# Binder edits against a Clostridium multidrug resistance operon repressor

Target, the multidrug resistance operon repressor from Clostridium: MEELYFLNYCGAIYRKSQLYIKAALSDRNMSFSDAMVLIYVSANPGTIQDDIGSNLSIDKSVVARSIKSLEALGLLTRTEDLSNQRVKKVYTTEAAKEFKTYWNKIISQWNKTILADLTPEERSMVIYANYKIKVSAIAADIQNEIKQIK

Starting minibinder: MSEERLSERVAELLKELLEEKQPDKVEEIRSVVENAPDDPEDKLEALEVLADGMLYAASQGRPEEYVDKIAPLFESILAKYREAKRREERRR

Backbone model:
Amino acid sequence: MEELYFLNYCGAIYRKSQLYIKAALSDRNMSFSDAMVLIYVSANPGTIQDDIGSNLSIDKSVVARSIKSLEALGLLTRTEDLSNQRVKKVYTTEAAKEFKTYWNKIISQWNKTILADLTPEERSMVIYANYKIKVSAIAADIQNEIKQIK
Amino acid sequence: MSEERLSERVAELLKELLEEKQPDKVEEIRSVVENAPDDPEDKLEALEVLADGMLYAASQGRPEEYVDKIAPLFESILAKYREAKRREERRR
């Protein structure tokens, strides 16, 4: 396969993974963004709304909608910061624990499915290699890369 | 008591790192890896445990802190695994 087609494989995997996750969330009245916000808050209790958007690279208006939706589902609460009442801290509720268990199950199942034909060594290598590729992609200066194509 | 495998020891410490958020467990995992016997099958199983930990951390919304710490451990065990495999192949 030509190296140009590497991007086609990653794109297909990503698009199919999004379809899978959307299907897994359909019975829960949750969007993909809702799940991302909920899982982030579960790992970072007491975070503020601006930090959620920054860390997930999700638009502030989308984060605001997801927080409201998750509150309506009983999965998040917001409380006032006693040191700064203009800022509200976000927490998961007890009800969110079941979703976190479900999330771990659906992600584990999907990873098992898409990695099934790999040997244990291949599986370990592809996970590690993808990490290194991600680090390189995030560190890249796109404007500098474009400048070098005269 | 049978000797605990490297992969089982790494898995317990990784669980503590990821679930209890005890970042000093990274150093403990490093020590366990550095002192382990040279068994390529055990090292491969440890690599699989670390790779699973990288996937888990990424799925939890806190991927960079824990993934960045796990990846150097993976690289260290990978080097030892490759060395052990080369020694095994020479014995044939």

All structures and changes in binding described here are computed, not measured.

## Leu44Val, Ser59Asn and Phe74Met

True or false: these edits would cost the binder some predicted binding.

Result: True, a great deal, and the starting design stays. Originally, Leu44 and Ser59 in binder helix 3 meet the target's Glu121 and Trp103, while Phe74 in helix 4 rests against its Ser124 and Tyr128. The mutant has no reliable pose, so no single edit can be blamed.

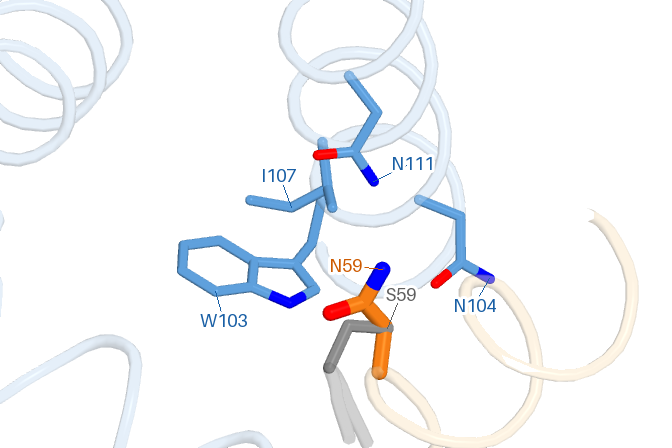
Ser59Asn near target Trp103, Asn104, Ile107 and Asn111, with the old side chain gray, the new orange and the target blue. These views use one predicted model apiece and draw its polar contacts as dashes; the description keeps to bonds found in a majority of the models.

## Glu48Arg and Leu55Gln

Would this pair tighten or loosen the modelled grip?

Result: Loosen it sharply, leaving no trustworthy pose. In binder helix 3, Glu48 lies against the target's Pro120, and Leu55 against its Asn111 and Ile127. Reversing a charge or making a greasy contact polar could each be responsible.

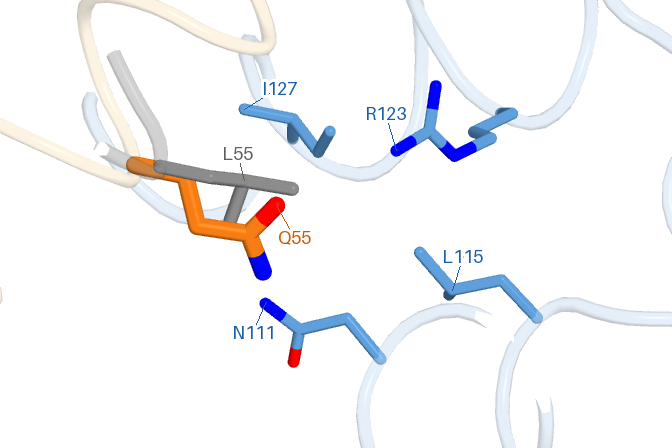
Leu55Gln near target Asn111, Leu115, Arg123 and Ile127.

## Leu47Tyr, Leu78Gln and Arg82Glu

How do these edits change predicted binding?

Result: They erode it severely, and the pose becomes uncertain. Binder Leu47 (helix 3) grazes the target's Ser124 and Met125; in helix 4, Leu78 presses on that methionine and Arg82 has no lasting contact. Disturbed packing around Met125 is one possible cause.

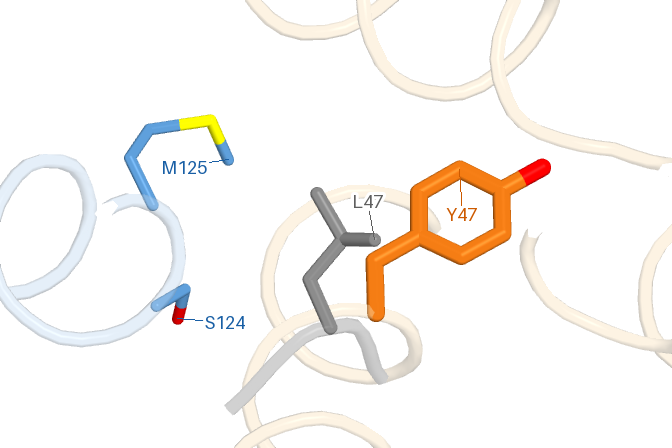
Leu47Tyr, overlaid on the earlier design's pose, near target Ser124 and Met125.

## Glu48Tyr, Tyr56Trp and Glu64Gly

Is this trio bad news for predicted binding?

Result: Yes, it suffers, and no dependable pose emerges. The edits replace binder residues that touch the target's Pro120 (Glu48), brush its Asn104 (Tyr56) and form a salt bridge with its Lys134 (Glu64). Larger rings may crowd helix 3, or glycine may destabilize helix 4.

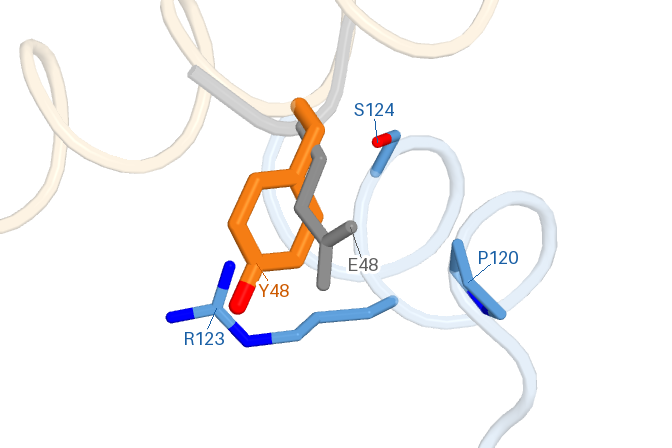
Glu48Tyr near target Pro120, Arg123 and Ser124.

## Glu64Ala

True or false: Glu64Ala would weaken predicted binding.

Result: False; it is roughly retained, though the edit is not kept. Alanine gives up the salt bridge from binder helix 4 to the target's Lys134 and makes no stable contact, suggesting that this charge pair is dispensable.

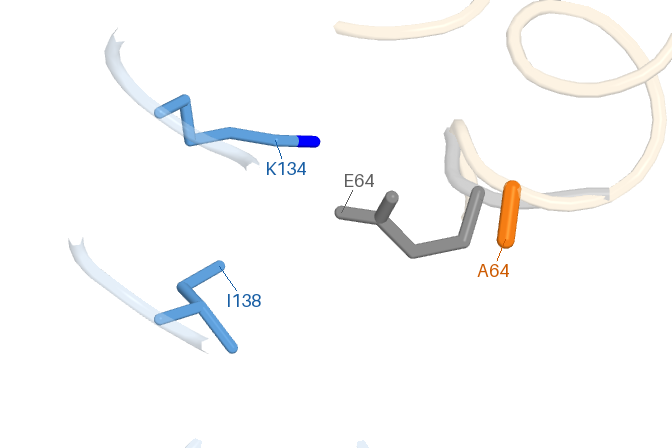
Glu64Ala near target Lys134 and Ile138.

## Arg62Leu

Would Arg62Leu tighten or loosen the modelled grip?

Result: Tighten it, making this mutant the best design so far. In this binder loop, leucine only skims the target's Ala43, as arginine did. Nearby, binder Gln60 gains a hydrogen bond to target Lys100, and the Gly61 backbone gains one to target Asn44, although binder Leu55 loses target Asn111. The benefit may be indirect, through a resettled loop.

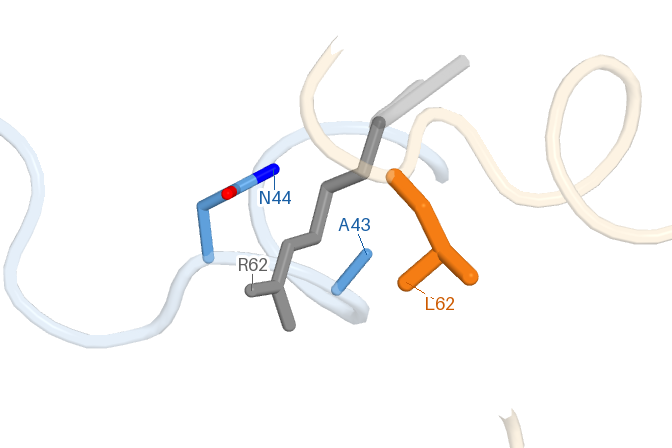
Arg62Leu near target Ala43 and Asn44.

## Leu47Tyr, Gln60Tyr and Leu78Gly

What do these edits do to predicted binding?

Result: They cut it drastically, with no credible pose. Binder Gln60, ending helix 3, loses the side chain that hydrogen-bonds to the target's Lys100 and Asn104. This is also the second heavy loss pairing Leu47Tyr with a replacement of Leu78, both beside target Met125, but neither edit is isolated.

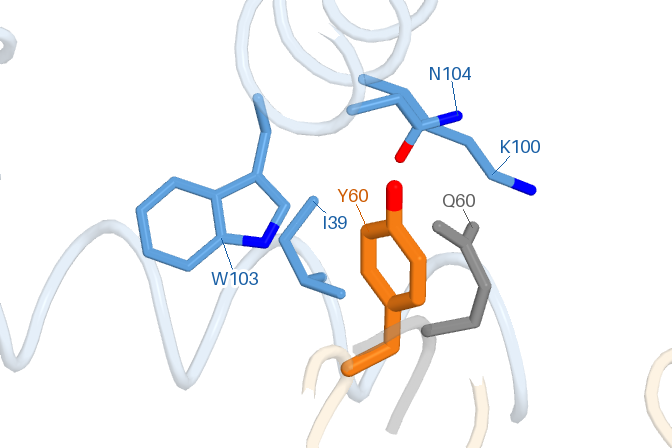
Gln60Tyr near target Ile39, Lys100, Trp103 and Asn104.

## Gln60Met, Glu64Tyr and Ala71Tyr

Is this combination bad news for predicted binding?

Result: Yes, it falls below the best design so far. Binder Met60 trades hydrogen bonds for packing against the target's Lys100, Trp103 and Asn104. In helix 4, Tyr64 leaves target Lys134 for Ile138, and Tyr71 touches target Tyr128 and Lys132 as well as alanine's partner, Tyr131. Binder Leu55 regains target Asn111, while Met54 loses target Tyr128. More contact need not mean a better fit.

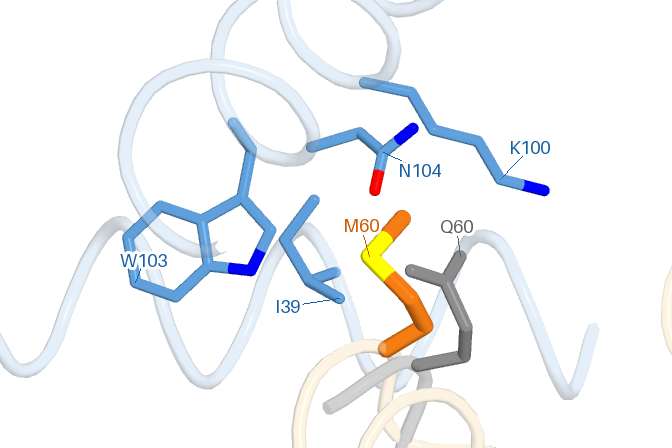
Gln60Met near target Ile39, Lys100, Trp103 and Asn104.

## Gln60Met and Glu64Asp

True or false: this pair would cost the binder predicted binding.

Result: False; it gains, and both edits are carried forward. Binder Met60 again lies against the target's Lys100, Trp103 and Asn104, the shorter Asp64 keeps the salt bridge to Lys134, and binder Leu55 recovers target Asn111. Flexible, nonpolar methionine plausibly suits the tryptophan ring and lysine's hydrocarbon stem, though aspartate may share the credit. The previous mutant's loss probably came from one or both tyrosines.

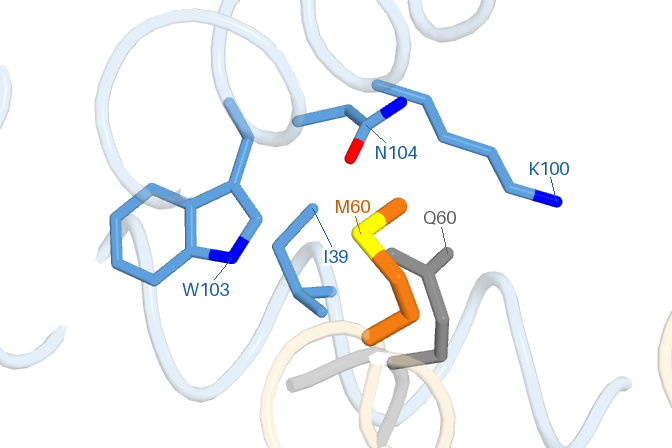
Gln60Met beside target Ile39, Lys100, Trp103 and Asn104.

## Ala51Arg

Would Ala51Arg tighten or loosen the modelled grip?

Result: Loosen it greatly, and no convincing pose remains. Ala51 in binder helix 3 nestles against the target's Ser124 and Ile127. A long, charged side chain probably cannot fit there, and may also be repelled by target Arg123.

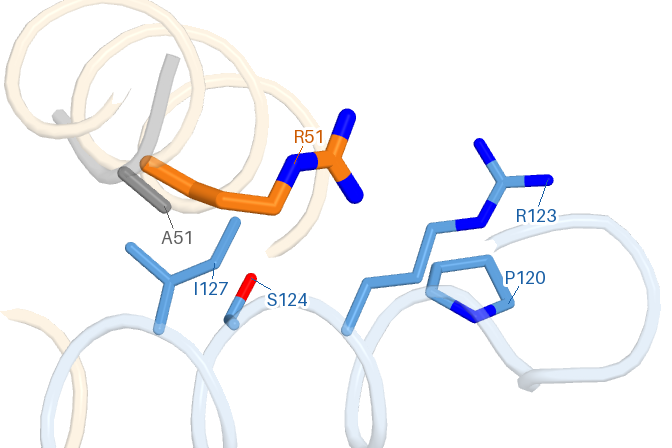
Ala51Arg near target Pro120, Arg123, Ser124 and Ile127.

## Val67Ile

How does Val67Ile change predicted binding?

Result: It leaves it about as is, and valine stays. Both residues lean from binder helix 4 onto the target's Tyr131, so the extra carbon seems to add little.

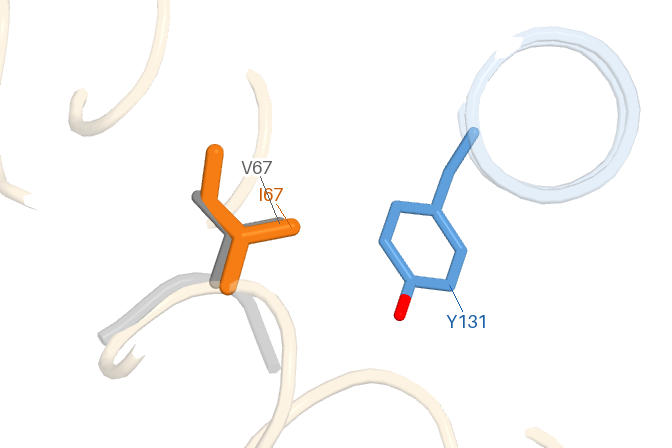
Val67Ile near target Tyr131.

## Val67Thr

Is Val67Thr bad news for predicted binding?

Result: No, it is neutral news, and the best design so far stands. Threonine, shaped like valine but more polar, still meets the target's Tyr131. Target Tyr128 gains contact with binder Ala71 and loses it with Met54.

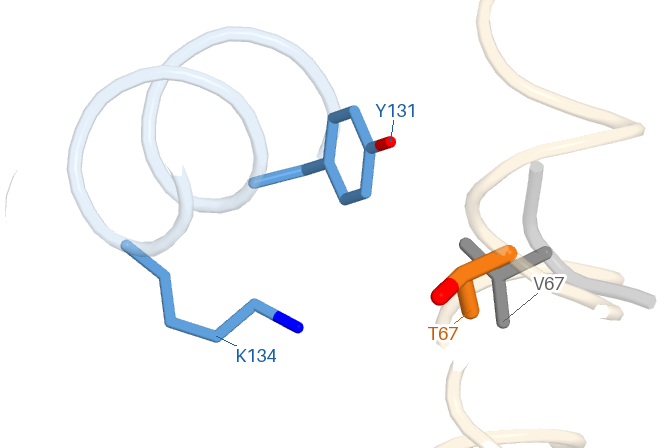
Val67Thr near target Tyr131 and Lys134.

## Arg82Gln

True or false: Arg82Gln would reduce predicted binding.

Result: False; it holds about level, and the edit is dropped. Arg82 in binder helix 4 only grazes the target's Met125, so glutamine's lack of a lasting contact apparently matters little.

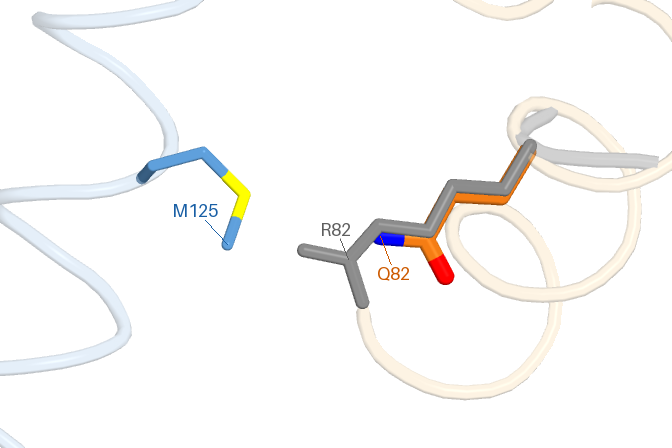
Arg82Gln near target Met125.

## Lys21Arg, Val67Thr and Ala79Val

Would these edits tighten or loosen the modelled grip?

Result: Tighten it, and all three are kept. In a binder loop, Arg21 hydrogen-bonds to the backbone of the target's Ala43, as lysine did. Thr67 still touches target Tyr131, and position 79 in helix 4 has no steady target contact before or after. The contacts do not explain the gain, though Val67Thr's earlier neutrality points toward the other edits or the combination.

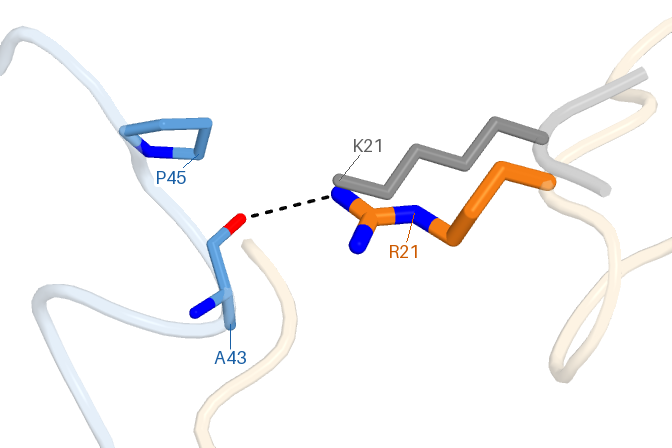
Lys21Arg near target Ala43 and Pro45.

## Pro40Val and Ser59Asn

How does this pair change predicted binding?

Result: Hardly at all, and neither edit is kept. Position 40 in binder helix 3 makes no lasting target contact either way. Asn59 preserves the backbone hydrogen bond to the target's Trp103 and adds packing on Ile107, while binder Lys85 gains a salt bridge to target Glu121. Since asparagine is tolerated here, the first mutant's loss more likely involves Leu44Val or Phe74Met.

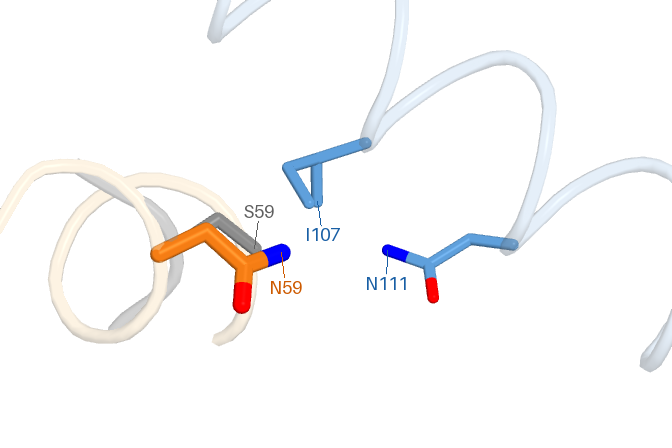
Ser59Asn near target Ile107 and Asn111.

## What the target wants from a binder

The overall best design carries Lys21Arg, Gln60Met, Arg62Leu, Glu64Asp, Val67Thr and Ala79Val, and is predicted to bind far better than the start, with a confidently modelled interface.

Final sequence: MSEERLSERVAELLKELLEERQPDKVEEIRSVVENAPDDPEDKLEALEVLADGMLYAASMGLPDEYTDKIAPLFESILVKYREAKRREERRR

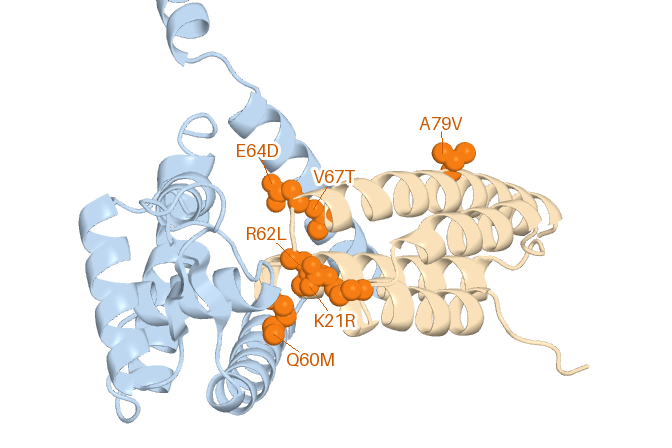
The final complex, with the target pale blue, the binder pale orange and side chains that differ from the start as orange spheres.

The predictions favor close, largely nonpolar packing from binder helices 3 and 4. Position 51 appears to need a small side chain against the target's Ser124 and Ile127. Binder Leu44, Leu55, Phe74 and Leu78 cover the target from Asn111 to Tyr128 and look worth keeping, though each is only changed alongside other edits. Binder Met54, Thr67 and Ala71 surround target Tyr131, with valine or isoleucine also acceptable at 67.

Around this core, the favored design has methionine at binder position 60 against target Trp103, leucine at 62, and arginine at 21 reaching the target's Ala43 backbone. It retains polar links from binder Asp52, Asp68, Glu75 and Tyr81 to target Arg123, Tyr131, Tyr128 and Glu121, respectively. Charge at binder positions 64 and 82 appears optional.

The predictions argue most clearly against arginine at binder position 51 and, less certainly, against replacing Glu48, putting large rings at 47 or 71, or making the interface leucines smaller or polar.